# A nanobody against a bacterial Imm33-like domain-containing protein

The target, an Imm33-like domain-containing protein: MDRTQKVYVCIHVYEHKHPVKLVVHEDGDWMFLCGELHDDNPDNYKAIGVGHLLDWDPSLSEVLDLENNYEAERTGINSKWMRTNLLSSN

The starting nanobody, numbered sequentially along its chain: QVQLQESGGGLVQAGGSLRLSCAKSGRSSRRYSVGWFRQAPGKEREFVAAIGRYRGRTNYADSVKGRFTILRDKGMNTAYLQMNSLEPEDTAVYYCAASRRATRDPEEYLFWGQGTQVTVSS

A model of the two together, with the target as the first chain:
Amino acid sequence: MDRTQKVYVCIHVYEHKHPVKLVVHEDGDWMFLCGELHDDNPDNYKAIGVGHLLDWDPSLSEVLDLENNYEAERTGINSKWMRTNLLSSN
Amino acid sequence: QVQLQESGGGLVQAGGSLRLSCAKSGRSSRRYSVGWFRQAPGKEREFVAAIGRYRGRTNYADSVKGRFTILRDKGMNTAYLQMNSLEPEDTAVYYCAASRRATRDPEEYLFWGQGTQVTVSS
């Protein structure tokens, strides 16, 4: 994944208030989220170059190979990622 | 796993408005996108609208653009279909459905509600 590739982040990650705990790769879009609930207001999300996220939290490199239509979640910054296929019924 | 219950259907005059609700429950229900479909008597089920889980990405059938709005609450447990400027052609049973993706394809939807009747009279 190129460092200049634009990804979405929630406002809590953008403002450095919460670590990334949920990564979504869906329909070609990448989202890096704190895992808190957000309403649909576009102001709760920002687009940035993924390199900024990697500078802040190098552990995010572990999920940059996440396949399209998957998400990855962890309970905290030192926990392992659990991946879920977004197309599976099971 | 995910259970869906529609409400808010009924009889309304042409030009009127109606708001449907779709309550989601069950384990991990917040990780599912919601789509609305409808089926009139003698017709195939057709896509109406869908909303993604994040960023509020929405998708509408051409026949309802500008008249219908899909929304959801902050808790992500309830989705709504606001239907304005209703026409007799909108008469159908409306179904909400859940999928990992907000898609027009009914085959990608894993869980379905039982439907709610909307009848638009002239």
């Amino acid at each position: 994944m190129d460092r200049t590739q634009k990804v979405y982040v929630c406002i809590h990650v953008y403002e450095h208030k919460h670590p990334v705990k949920l990564v979504v790769h869906e329909d070609g879009d990448w989202m890096f989220l704190c895992g808190e609930l957000h309403d649909d207001n576009p102001d709760n999300y920002k687009a940035i170059g993924v390199g900024h996220l990697l500078d802040w939290d190098p552990s995010l490199s572990e999920v940059l190979d996440l396949e399209n239509n998957y998400e990855a979640e962890r309970t905290g910054i030192n926990s392992k990622w659990m991946r879920t296929n977004l197309l599976s019924s099971n | 796993q995910v259970q869906l219950q529609e409400s808010g259907g009924g009889l309304v005059q042409a030009g009127g408005s109606l708001r449907l609700s779709c309550a989601k429950s069950g384990r991990s229900s917040r990780r599912y996108s919601v789509g609305w479909f409808r089926q009139a008597p003698g017709k195939e089920r057709e896509f109406v609208a869908a909303i993604g889980r994040y960023r509020g990405r929405t998708n509408y059938a051409d026949s309802v653009k500008g008249r219908f709005t899909i929304l959801r609450d902050k808790g992500m447990n309830t989705a709504y279909l606001q239907m304005n400027s209703l026409e007799p052609e909108d008469t159908a049973v409306y179904y909400c459905a859940a999928s990992r993706r907000a898609t027009r394809d009914p085959e990608e939807y894993l869980f379905w509600g039982q439907g709610t009747q909307v009848t638009v009279s002239s």

Every structure and binding outcome here was predicted by computation, and none was measured.

## CDR2 and CDR3

Carrying I51W in CDR2 and L110I in CDR3, the complex appeared less stable than the starting design, which remained the baseline. The binder's I51 had only grazed target D40, while its L110 had rested against target S89. The mutant had no reliable pose, so neither substitution could be singled out.

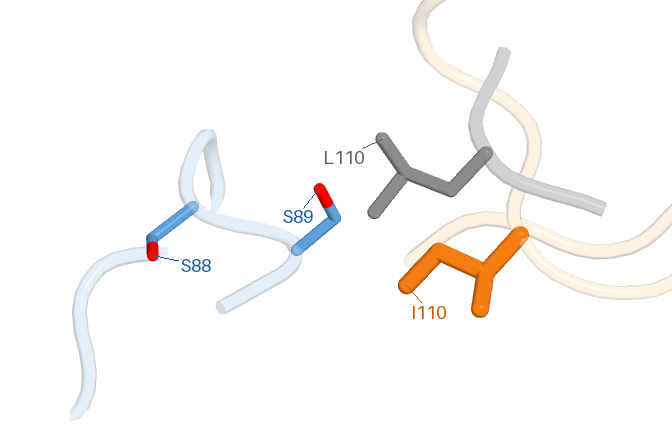
L110I beside target S88 and S89, with the old side chain gray, the new one orange and target residues blue, as in all the close-ups. Dashes in these pictures mark polar contacts in a single prediction; some don't hold up in repeat predictions, and the text doesn't count them.

Introduced into CDR3, A102F greatly improved the predicted affinity and became the baseline. Alanine had hardly reached target E26, whereas F102 hydrogen-bonded to it through the backbone. Elsewhere, binder R30 gained a salt bridge to target E71 and binder G56 a backbone hydrogen bond to target D40, although binder R31 lost target E73. Since alanine has the same backbone groups, the ring may have helped indirectly by reseating the loops.

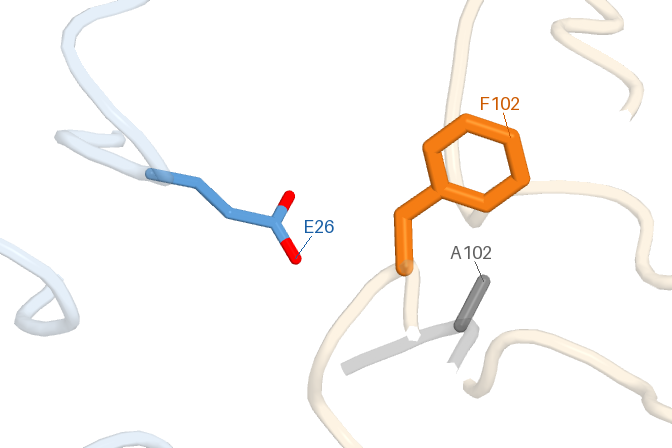
A102F beside target E26.

When Y54E was modeled in CDR2, the complex was strongly destabilized. The tyrosine had lain against target V24, M31, L33 and Y45, a largely hydrophobic patch, and the glutamate mutant could not be placed with confidence. Burying a carboxylate there, on an already acidic target, was probably costly.

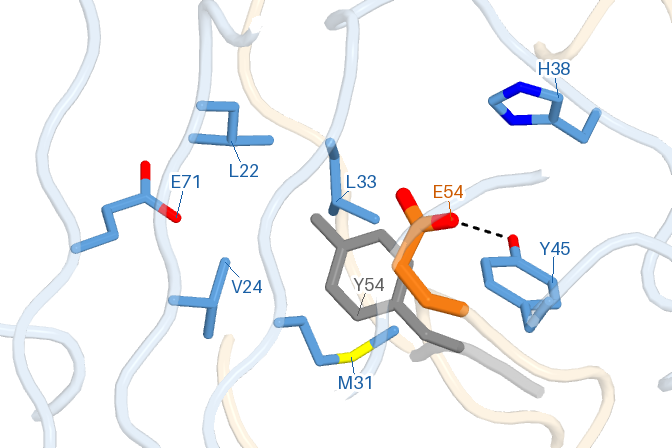
Y54E with target residues including V24, M31, L33 and Y45.

The binder bearing I51T was predicted to engage the target less tightly than the baseline. Isoleucine had brushed target D40, and threonine made no lasting contact. Backbone hydrogen bonds to D40 rearranged, while binder R57 lost its salt bridge to target D29 and binder M76 left target L37. I51 may therefore have mattered mainly as a support for CDR2.

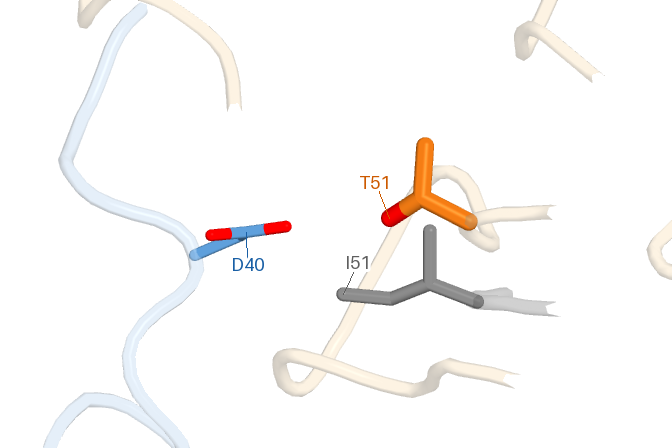
I51T beside target D40.

Put simply, R100I in CDR3 made the modeled binder stick far less tightly. The arginine had hydrogen-bonded to the backbone of target N85, S88 and N90, near the end of that chain. An isoleucine side chain cannot donate such bonds, which may explain why no dependable pose emerged.

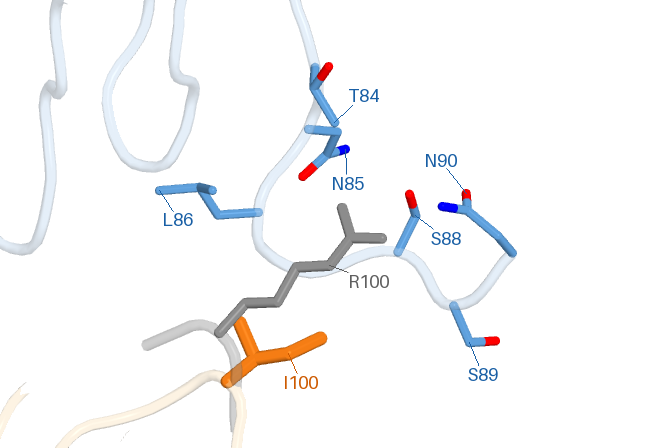
R100I with the target stretch that includes N85, S88 and N90.

## CDR1, CDR2 and the target's acidic residues

Carrying R31Y in CDR1 and R53G in CDR2, the complex appeared much less stable than the baseline. Binder R31 had touched target L37 and hydrogen-bonded to the backbone of target H38. Binder R53 had formed salt bridges with target E26 and E71 and leaned on target L86. The mutant's pose was uncertain. Removing positive charge from an acidic interface was a plausible cause, but the blame could not be divided between the substitutions.

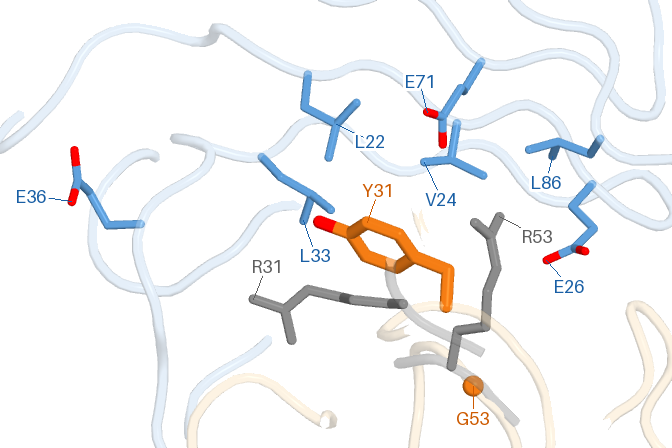
R31Y and R53G with target residues including E26, E71 and L86.

Introduced into CDR2, R57L compromised the predicted affinity. The arginine's salt bridge with target D29 disappeared, leucine found no steady partner, and framework M76 of the binder lost contact with target D39. A neutral, shorter side chain seemed poorly suited to facing an aspartate.

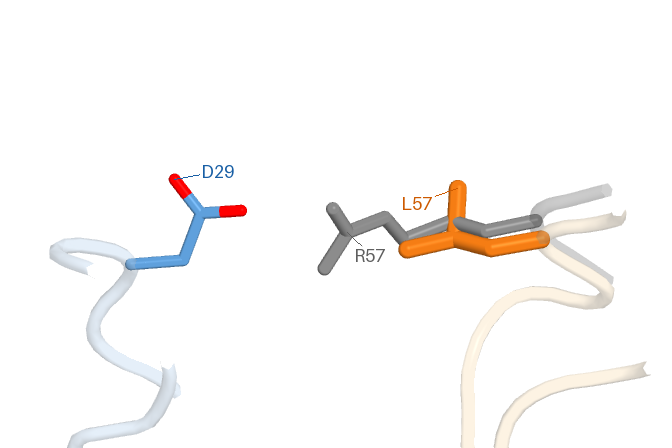
R57L beside target D29.

## CDR2 at the hydrophobic patch

When Y54H was modeled, the complex was sharply destabilized. Histidine kept the contacts with target M31, L33 and Y45 but no longer reached target V24, and the binder's R31 and M76 lost their holds on target H38 and L37, respectively. A smaller, more polar ring apparently served this patch poorly, even when it sat in roughly the same place.

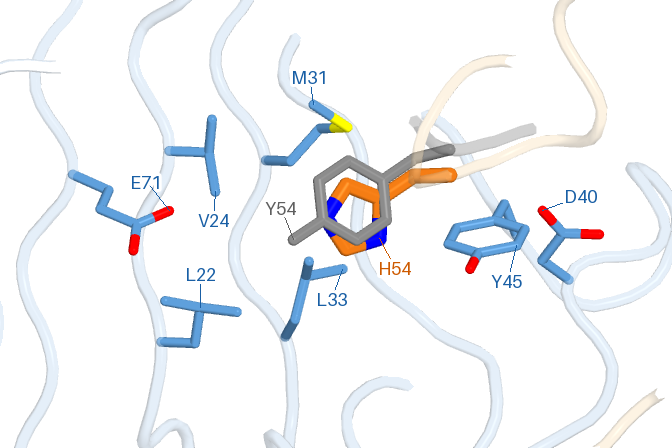
Y54H with target residues including V24, M31, L33 and Y45.

The binder bearing Y54F was expected to engage the target about as tightly as the baseline, which was retained. Phenylalanine covered target V24, M31, L33 and Y45 just as tyrosine had, suggesting that the ring mattered and the hydroxyl was dispensable. Binder R55 gained a backbone hydrogen bond with target D40, while binder R53 and R57 lost salt bridges to target E26 and D29.

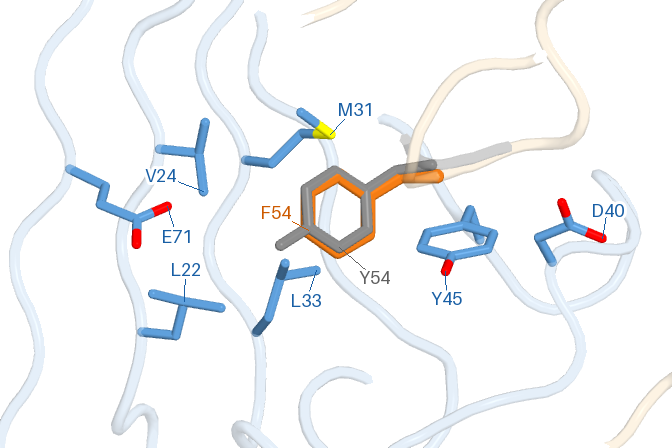
Y54F with target residues including V24, M31, L33 and Y45.

G56Y, also in CDR2, made the binder stick far less tightly in the prediction. Glycine had made a backbone hydrogen bond to target D40, whereas tyrosine pressed against target D40 and P42. Binder Y54 picked up new contacts, but binder R57 lost target D29 and binder M76 lost target L37 and D39. The added bulk probably displaced a loop that needed to approach closely, and new contacts did not compensate.

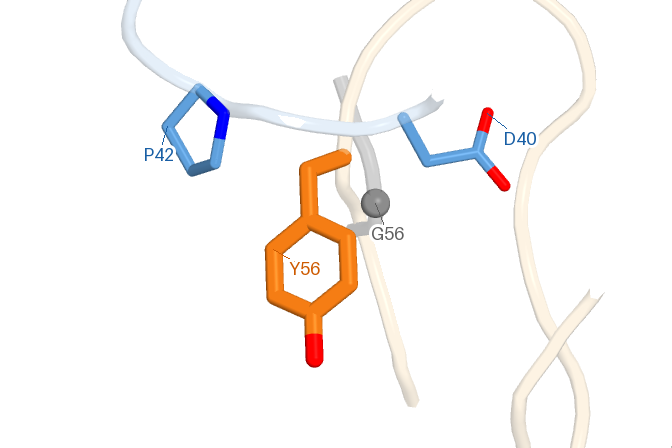
G56Y beside target D40 and P42.

## CDR1

Carrying S28D, the complex appeared more stable, and this mutant became the baseline, with A102F retained. Neither serine nor aspartate at this CDR1 position touched the target consistently. However, binder R31 traded its hydrogen bond to target H38 for salt bridges with target E71 and E73, while binder R30 released E71 and binder R100 released target N85. The aspartate may have reorganized the neighboring arginines, though the contacts did not show how.

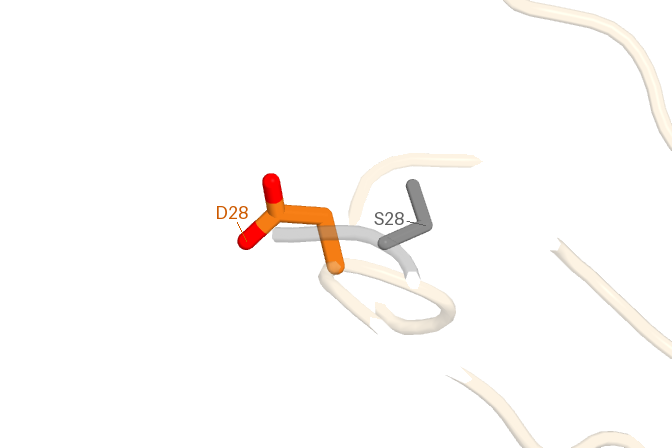
S28D, with no target residue close enough to be drawn.

## CDR2 and CDR3 across the binding face

Introduced into CDR2, R55P severely compromised the predicted affinity. The arginine had lain along target Y8, M31 and Y45 and formed a salt bridge with target D29, using both its long stem and its charged tip. Proline offers neither and also restricts the backbone, any of which might explain the lack of a credible pose.

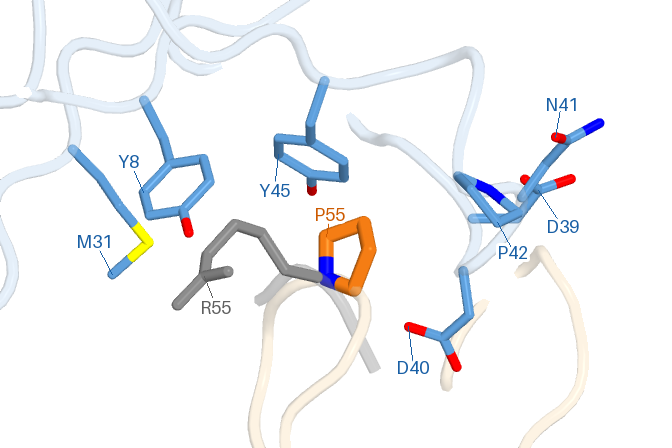
R55P, laid onto the earlier design's pose, with target residues including Y8, M31 and Y45.

When Y54N in CDR2 and R101Q in CDR3 were modeled together, the complex was greatly destabilized. In this baseline, binder Y54 had contacted target M31 and L33, while binder R101 had paired with target D27 and rested on target L86 and L87. No trustworthy pose remained. Losing the ring fitted the earlier results at position 54, but the lost charge could also have contributed.

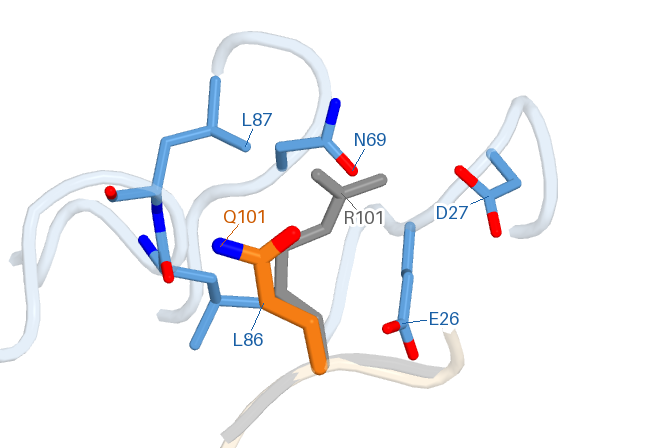
R101Q, laid onto the earlier design's pose, with target residues including D27, L86 and L87.

The binder bearing Y54F in CDR2 and S99A in CDR3 was predicted to engage the target more tightly, and both substitutions entered the baseline. F54 reached target V24 and Y45 as well as M31 and L33, although binder R53 lost target E26 and L86. Binder position 99 made no steady contact before or after. Broader hydrophobic packing may have helped, but Y54F alone had been neutral before S28D was present, and S99A was never tried alone, so neither could take the credit.

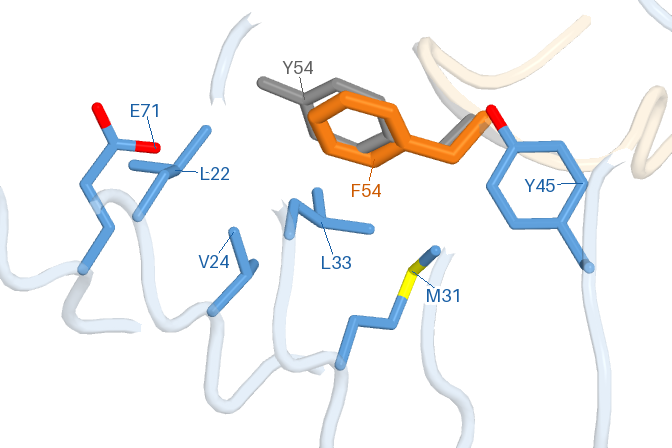
Y54F with target residues including V24, M31, L33 and Y45.

## Charged side chains of CDR2 and CDR1

With R57K in CDR2, the modeled binder stuck about as tightly as before, and the baseline kept its arginine. Lysine preserved the salt bridge to target D29, although binder R30 slipped off target L37. Set beside R57L, this suggested that the position needed a positive charge more than arginine's particular shape.

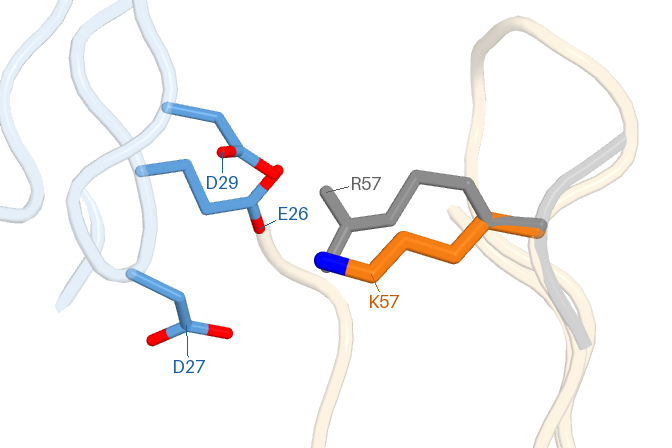
R57K with target E26, D27 and D29.

Carrying R31Q in CDR1, the complex appeared less stable than the baseline. The arginine had formed salt bridges with target E71 and E73, whereas glutamine merely skimmed target L37. Polarity without charge seemed insufficient opposite these glutamates.

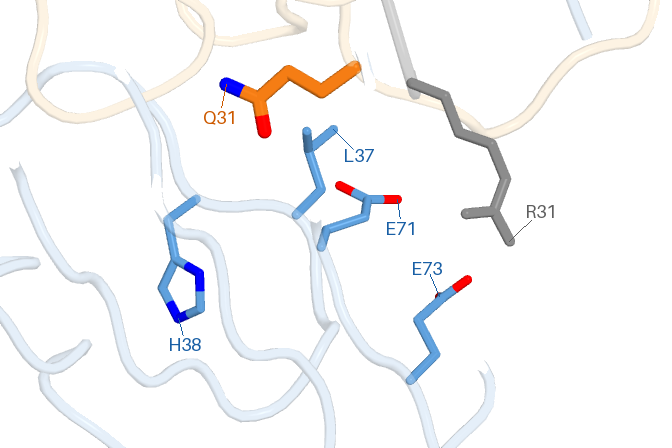
R31Q with target L37, H38, E71 and E73.

## The whole interface

The best design combined S28D, Y54F, S99A and A102F. It had a confidently modeled interface and was predicted to bind far better than the starting nanobody.

Its sequence was: QVQLQESGGGLVQAGGSLRLSCAKSGRDSRRYSVGWFRQAPGKEREFVAAIGRFRGRTNYADSVKGRFTILRDKGMNTAYLQMNSLEPEDTAVYYCAAARRFTRDPEEYLFWGQGTQVTVSS

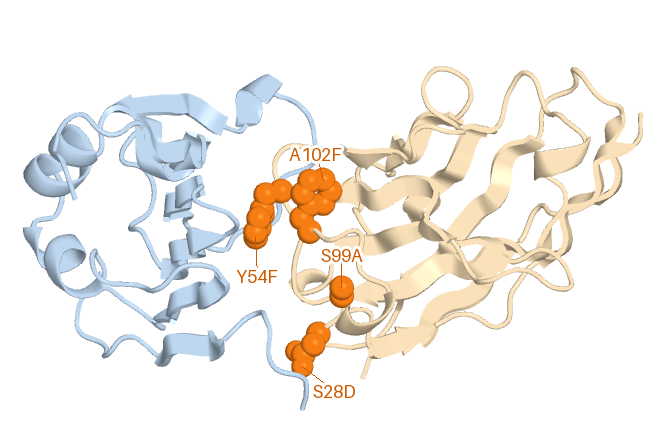
The final complex, with the target pale blue, the binder pale orange and side chains that differ from the start as orange spheres.

The predictions favored a hydrophobic aromatic ring at binder position 54, covering target V24, M31, L33 and Y45. Phenylalanine or tyrosine suited it, while histidine and glutamate did not. Beside it, binder R55 lay along target Y8, M31 and Y45, and binder G56 allowed a close backbone approach to target D40.

Around that patch, the models favored long, positively charged binder side chains: R31 facing target E71 and E73, arginine or lysine at 57 facing target D29, and R100 by target E71 and L86. Binder R53 and R101 paired with target E71 and D27, respectively, though neither was changed alone. The binder's framework also took part, with R72, K74 and M76 meeting the target loop from L37 to D40.

The predictions also favored F102, whose backbone bonded to target E26, and, despite little or no direct contact, D28 and I51 in the binder. They argued against neutralizing the basic residues at the interface, making position 54 smaller and more polar, placing proline at 55, or adding bulk at 56.